Student: The target is a BON domain-containing protein from Paraburkholderia. Its site combines helices rich in lysine and arginine with strands bearing greasy side chains and a glutamate. How does a 72-residue minibinder satisfy such mixed chemistry?

The target sequence is: MQNSKLITAVLAAALLAAASAYAQESSDATQSPPPLQKKVLRAQNRQTEHAVRKALTATKGLNSSGVVVLAKNGAVTLEGSVPEESQIALAQNAAQGVAQAKSVTNRLTVKEPGN

The starting binder is: SMRERIERLKRIRNRGLRRIRRRLRRGEMPPAEAASALRVADELQERLEELEEDEVEDLIDLFELFMNFVRN

Computed backbone of the complex, before any changes:
């Protein structure tokens, strides 16, 4: 059984459920989001990722070709690499300027082209 | 079919992961880079398991960026 990815999704859902877990413990209701609602939530995450990507590509002096943008419910994580250390801060600032990005976790490293 | 395409992408991801783990074991990859690649691979797996056919285009950029970890 491939349940390892459920832990990642459960962590995101647990943040949402922490606000709602006090409301009730339903014994006969299926309260998981409907499949269409999950699709809408995924689309919102993709829109946030696209907005951050656009801000990165518009940033002068930033080579973002090695940057991966992940967004979940407004929490943005930057993964991957940039060719110069000064570009880590440029990427942070660009992502923080995006309205949909409620938080930015910067995990970028430096990797020179051609290594 | 869409299912066959998804399964092929899963196989490509798994091969990339094996290469990343091998490079890490050999000291050929910085641990921080390997951790980043593993987190991206987990996100790819999650999306491959939950995506509908009309969401596949959203996956392409993420998959291409993951392959940068595999190639480099």
């Amino acid at each position: 059984m491939q349940n390892s990815k459920l832990i990642t999704a459960v962590l995101a859902a647990a943040l949402l459920a922490a606000a709602s877990a006090y409301a009730q413990e339903s014994s006969d209701a299926t309260q998981s989001p409907p499949p269409l609602q999950k699709k809408v939530l995924r689309a919102q995450n993709r829109q946030t990722e696209h907005a951050v990507r656009k801000a990165l590509t518009a940033t002068k002096g930033l080579n973002s070709s090695g940057v991966v943008v992940l967004a979940k419910n407004g929490a943005v994580t930057l993964e991957g690499s940039v060719p110069e250390e000064s570009q880590i801060a440029l990427a942070q600032n660009a992502a923080q300027g995006v309205a949909q990005a409620k938080s930015v976790t910067n995990r970028l490293t430096v990797k020179e082209p051609g290594n | 079919s869409m299912r066959e395409r998804i399964e092929r992408l899963k196989r490509i991801r798994n091969r990339g992961l094996r290469r990343i783990r091998r490079r890490l074991r050999r000291g050929e990859m910085p641990p921080a880079e390997a951790a980043s690649a593993l987190r991206v691979a987990d996100e790819l797996q999650e999306r491959l398991e939950e995506l509908e056919e009309d969401e596949v285009e959203d996956l392409i950029d993420l998959f291409e960026l993951f392959m940068n970890f595999v190639r480099n």

Tutor: It has to put the appropriate charge or nonpolar surface opposite each patch. All the structures and outcomes we discuss are computed predictions, plausible but not verified by measurement.

Student: Each candidate is a mutation of the binder, compared with the current lead, which for now is the starting design. Is predicted binding tighter or looser after V40A?

Tutor: Much looser. V40, in the binder's second helix, rests against the target's E79. With alanine, no reliable binding arrangement emerges, which suggests that valine's branched side chain fills space that a methyl group cannot.

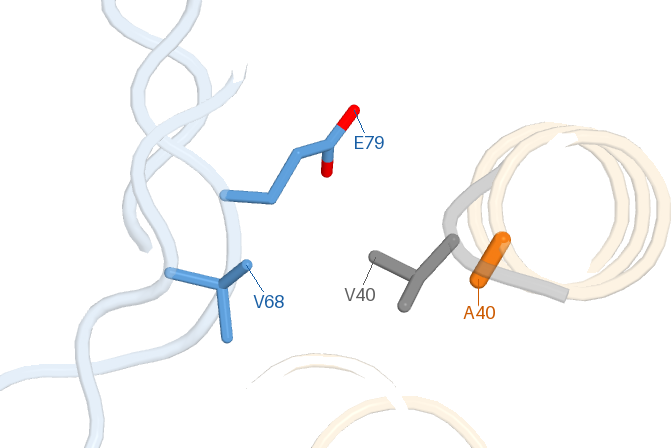
V40A near the target's V68 and E79, with the old side chain gray, the new one orange and target residues blue. In every panel, a dashed line is a polar contact in that particular model; some don't hold up in repeat predictions, and the text doesn't count them.

Student: Tell me what you would expect E49A to do to binding strength, if anything.

Tutor: Probably strengthen it. Neither side chain at this second-helix position makes a steady target contact. The binder shifts, its R39 settles against the target's E79, and its E43 and E46 lose their salt bridges to the target's K72. Alanine favors helices, which may help, but the contacts don't explain the gain. E49A becomes the current lead.

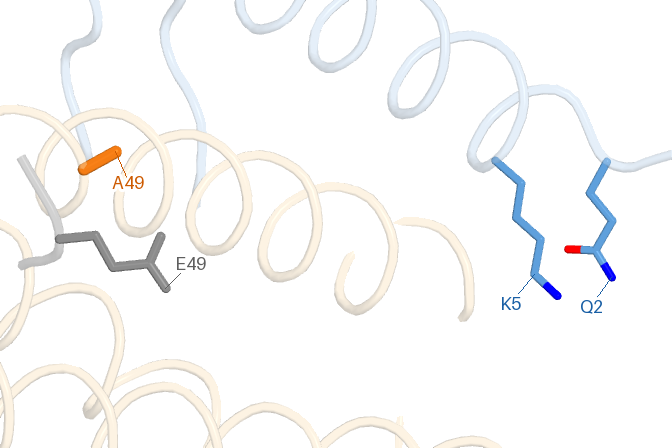
E49A with the target's Q2 and K5.

Student: What happens to predicted binding in the F66L variant?

Tutor: It likely drops sharply. F66, in the third helix, has no lasting contact with the target, yet leucine leaves the complex without a dependable pose. Perhaps the larger aromatic ring supports the binder's own fold.

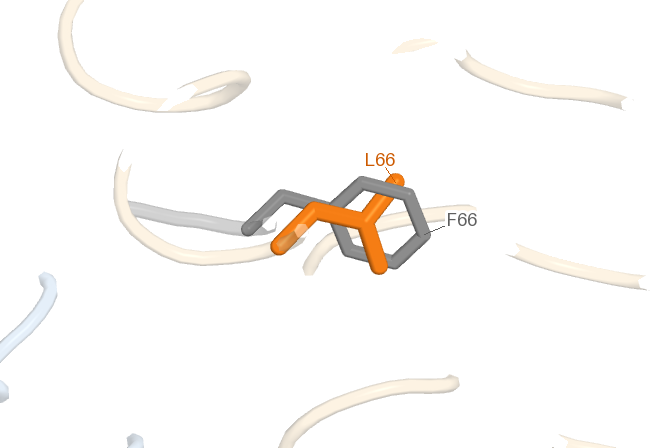
F66L, with the variant laid onto the lead's pose.

Student: If N72Q were made, would you predict a stronger or weaker binder?

Tutor: Much weaker. The binder's last residue, N72, lies against the target's K111. Glutamine only grazes that lysine, and the binder docks differently. The amide group is the same, so its longer reach may be the problem.

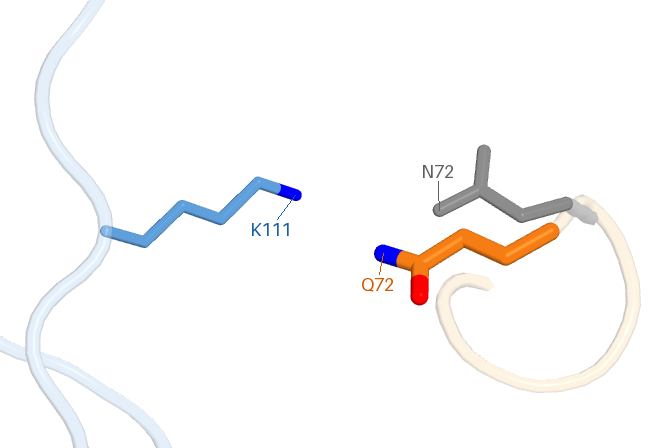
N72Q and the target's K111, with the old binder laid onto the new pose.

Student: Is R39N a neutral change for predicted binding?

Tutor: No, it's detrimental. R39, in the second helix, leans on the target's E79 and forms a salt bridge with it, though it also sits near the like-charged R107. Asparagine offers only a hydrogen bond to E79, in a different pose. That alone apparently cannot replace what arginine provides.

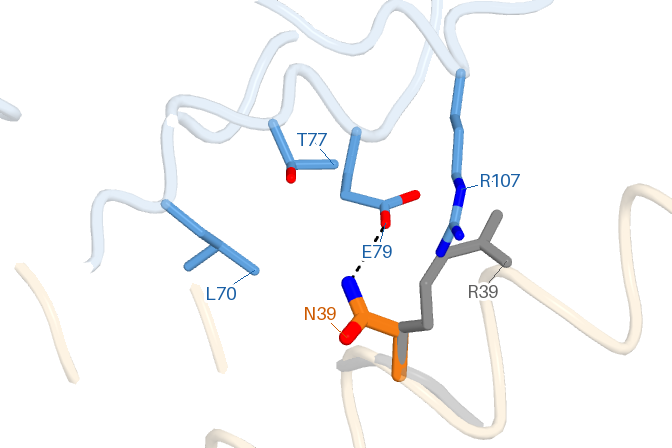
R39N with the target's L70, T77, E79 and R107, the old binder laid onto the new pose.

Student: Might the R47N variant be expected to bind more poorly?

Tutor: Yes, far poorer binding is expected. R47, in the second helix, forms a salt bridge with the target's E49 despite the target's R46 nearby. With asparagine, no trustworthy pose is found. The bridge may be worth more than the repulsion costs, and asparagine is also a poor helix former.

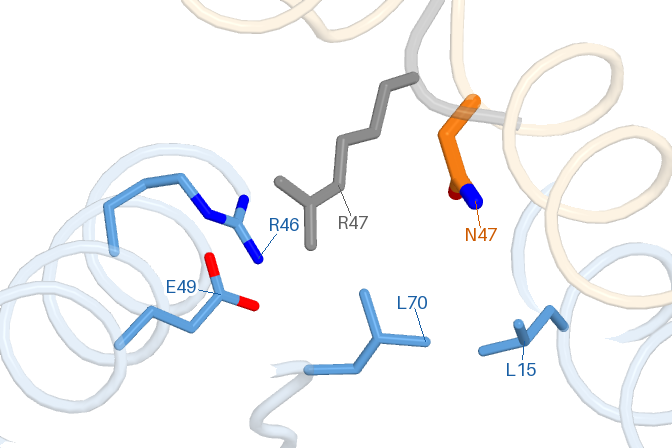
R47N with the target's L15, R46, E49 and L70, the variant laid onto the lead's pose.

Student: Tighter or looser in the model after E52R?

Tutor: Much looser. E52, in the loop between the second and third helices, pairs with the target's K39. Arginine loses that salt bridge and, in a different pose, ends up near the target's R42. Attraction has apparently given way to repulsion.

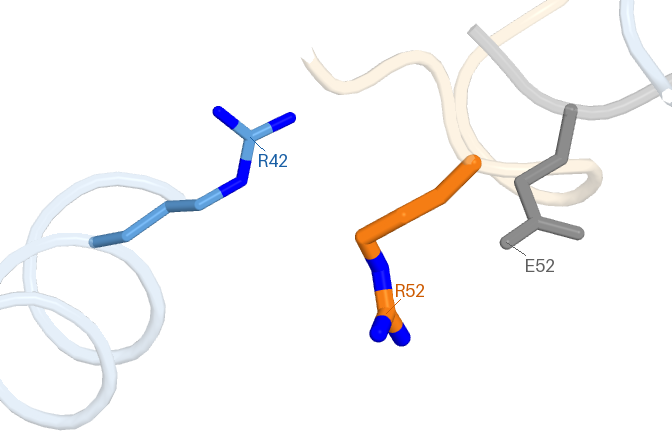
E52R and the target's R42, with the old binder laid onto the new pose.

Student: What would you expect R39H to do to binding?

Tutor: Probably nothing. Histidine trades the salt bridge to the target's E79 for a hydrogen bond, and nestles against the target's L70 and T77. The pose shifts, restoring the bridge from the binder's E46 to K72 but separating its V40 from V68. Asparagine also hydrogen-bonds to E79, so the ring's added packing may be what compensates here. The current lead keeps R39.

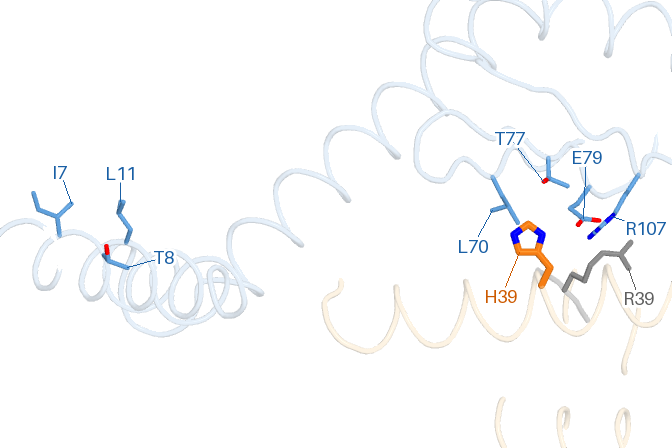
R39H with target residues including L70, T77, E79 and R107.

Student: What does the model say happens to binding with R26S?

Tutor: It likely stays put. Neither arginine nor serine at this first-helix position steadily touches the target, so the length and charge seem dispensable. R26S is not carried forward.

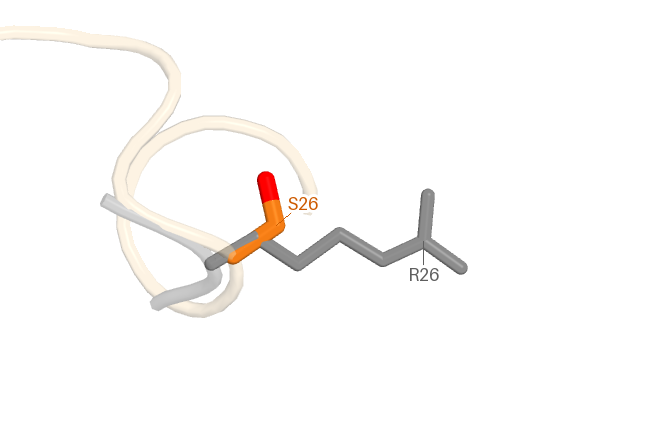
R26S, with no target residue close enough to draw.

Student: Would you predict a stronger or weaker binder with E55Y?

Tutor: Considerably weaker. E55, in the third helix, makes a salt bridge with the target's R42. Tyrosine finds no steady partner, and the binder sits differently. Either the lost charge or the added bulk could be responsible.

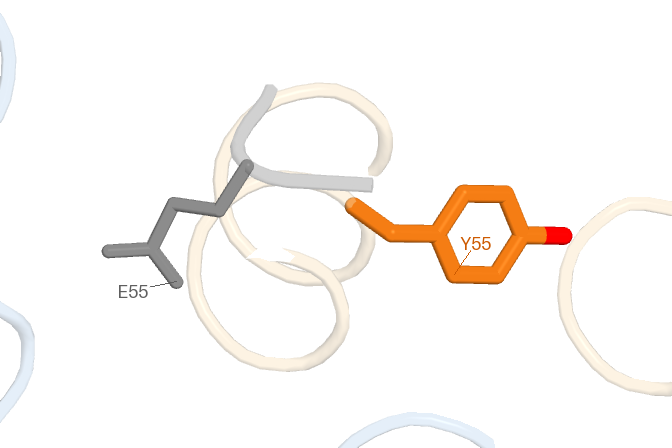
E55Y, with the old binder laid onto the new pose.

Student: Is S36Y predicted to be neutral for binding?

Tutor: No, it's strongly detrimental. S36, in the second helix, hydrogen-bonds to the target's E79 and the backbone of G80. Tyrosine yields no convincing complex. It also has a hydroxyl, but at the end of a large ring that probably cannot fit so near the target's backbone.

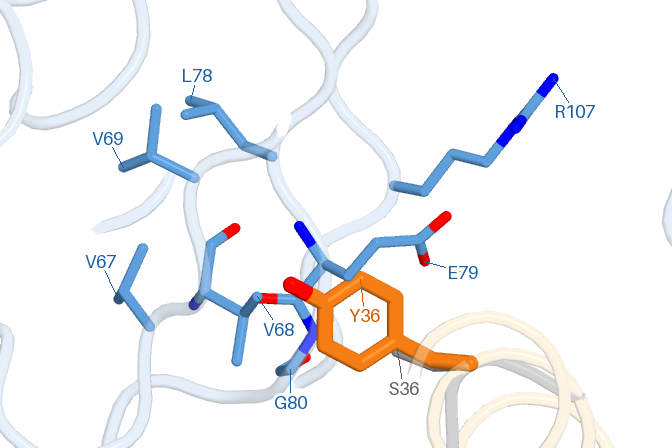
S36Y with target residues including V68, E79, G80 and R107, the variant laid onto the lead's pose.

Student: Should we expect E43L to bind more poorly?

Tutor: Yes, much poorer binding is expected. E43, in the second helix, lies against the target's L70, and so does leucine. But the pose shifts: the binder's L62 reaches V68, while its R39 loses packing against E79 and its E50 loses a salt bridge to K38. A greasy neighbor evidently doesn't guarantee that a greasy replacement helps, perhaps because the surrounding target surface is so positive.

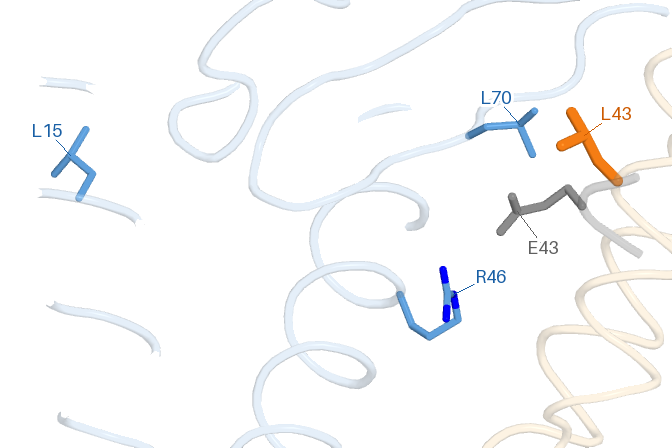
E43L with the target's L15, R46 and L70.

Student: Does E46R make modelled binding tighter or looser?

Tutor: Far looser. In the current lead, this second-helix glutamate has no steady target contact, and arginine gains none, though the pose shifts. Specific contacts don't explain it, but reversing a negative charge near a basic surface could be costly even at a distance.

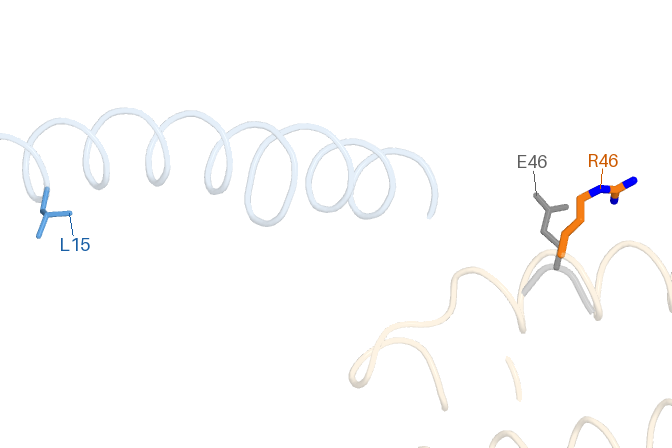
E46R with the target's L15.

Student: What effect on binding strength would you expect from E55A?

Tutor: Probably a large weakening. The salt bridge to the target's R42 disappears again, and the pose changes. Since small alanine and bulky tyrosine both fare badly, the missing carboxylate is the likeliest shared cause.

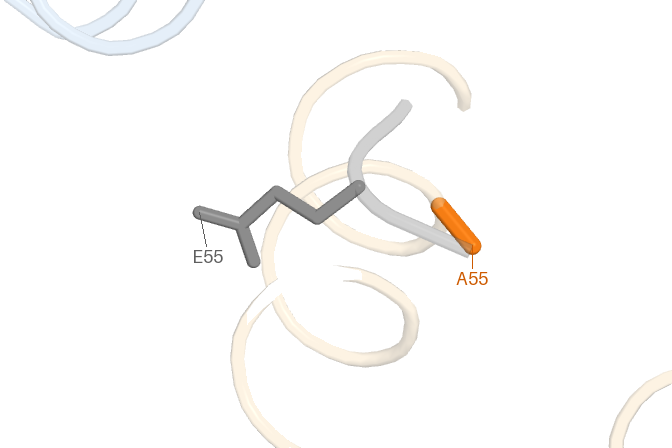
E55A, with the old binder laid onto the new pose.

Student: What becomes of predicted binding in the I60E variant?

Tutor: It likely goes up a great deal. Position 60, in the third helix, holds no steady target contact with either residue. The binder shifts, however, and the end of that helix engages. Its N68 hydrogen-bonds to the backbone of the target's S65, while its F69 meets S81 and makes a backbone hydrogen bond to K111. The extra negative charge may suit this basic target, though the effect appears indirect. E49A+I60E is now the current lead.

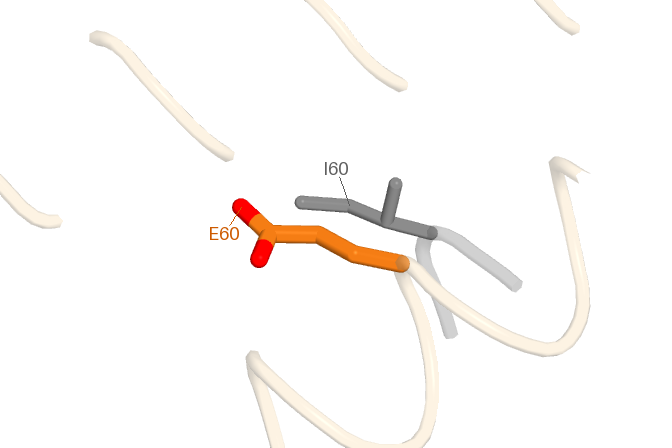
I60E, with no target residue close enough to draw.

Student: With L65Q, would you call the predicted binder stronger or weaker?

Tutor: Neither; comparable to before. L65, in the third helix, rests on the target's R53. Glutamine keeps that contact, touches V68 and hydrogen-bonds to the backbone of V69. Meanwhile, the binder's N68 loses its bond to S65, and its F69 leaves S81 and meets V68. Gains and losses seem to cancel, and the current lead keeps leucine.

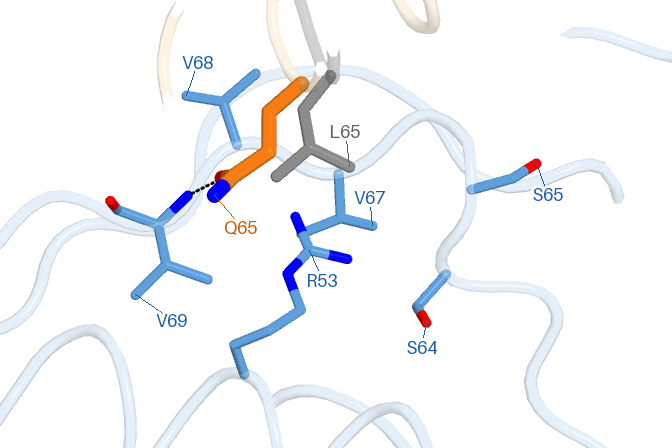
L65Q with target residues including R53, V68 and V69.

Student: Is I12R neutral as far as predicted binding goes?

Tutor: No, it's very detrimental. Neither residue at this first-helix position steadily contacts the target. Yet the binder shifts, and its D58, L65 and N68 let go of the target's H50, R53 and S65, respectively. Arginine may disrupt packing between the binder's helices, or add unwelcome positive charge.

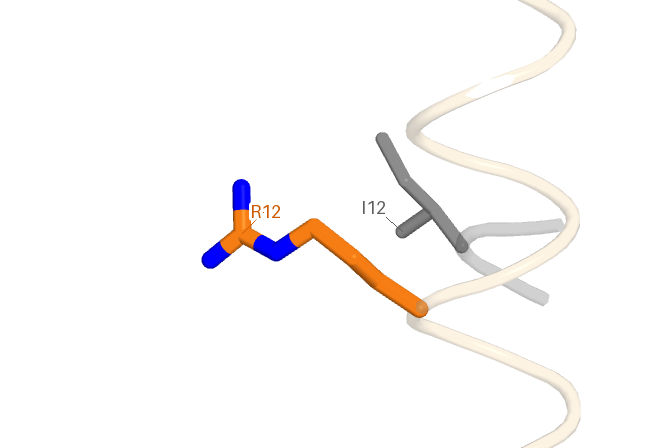
I12R, with the old binder laid onto the new pose.

Student: Might K10R be expected to bind more poorly?

Tutor: No; predicted binding is similar. This first-helix swap preserves the charge, and neither side chain engages the target. The binder's N72 gains a backbone hydrogen bond to the target's K111, with no evident benefit, so K10 stays.

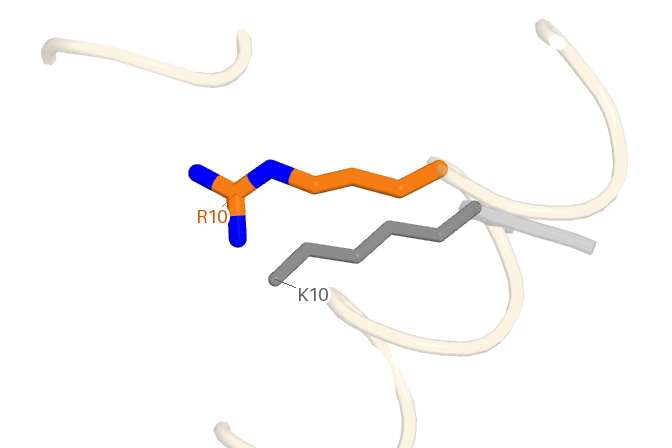
K10R, with no target residue close enough to draw.

Student: Which design comes out best overall?

Tutor: E49A+I60E, which is predicted to bind far better than the starting design, with a confidently modelled interface.

Its sequence is: SMRERIERLKRIRNRGLRRIRRRLRRGEMPPAEAASALRVADELQERLAELEEDEVEDLEDLFELFMNFVRN

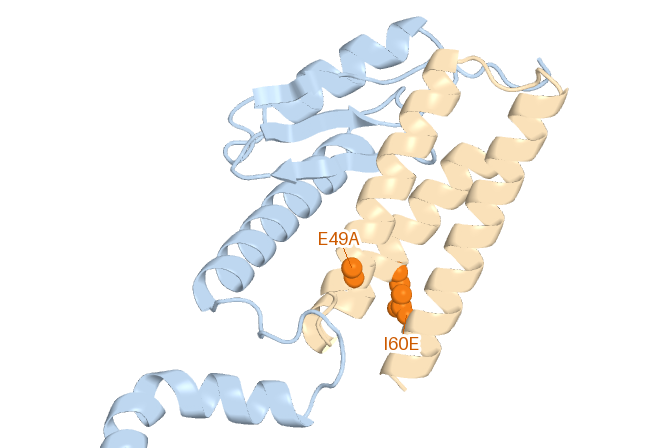
The whole final complex, with the target pale blue, the binder pale orange and the side chains at E49A and I60E as orange spheres.

Student: What does this target want from a binder, then?

Tutor: The predictions favor acidic side chains opposite its basic helix, especially the binder's E52 and E55 facing K39 and R42. The binder's E50 and D54 join that network, and its E33 pairs with K111, though these are not varied here. Positive charge belongs where it has an acidic partner, as with the binder's R47 opposite the target's E49.

Around the target's E79, the predictions favor a small hydrogen-bonding S36, the branched V40, and arginine or histidine at binder position 39. The third helix supplies L62 against the target's V68, leucine or glutamine at 65 against R53, and F69 against G80 and S81.

They argue against bulk at binder position 36, alanine at 40, asparagine at 39 or 47, leucine at 43, arginine at 46 or 52, losing the acid at 55, and glutamine at 72. Residues without steady target contacts matter too: the predictions favor keeping the binder's I12 and F66, with alanine at 49 and glutamate at 60.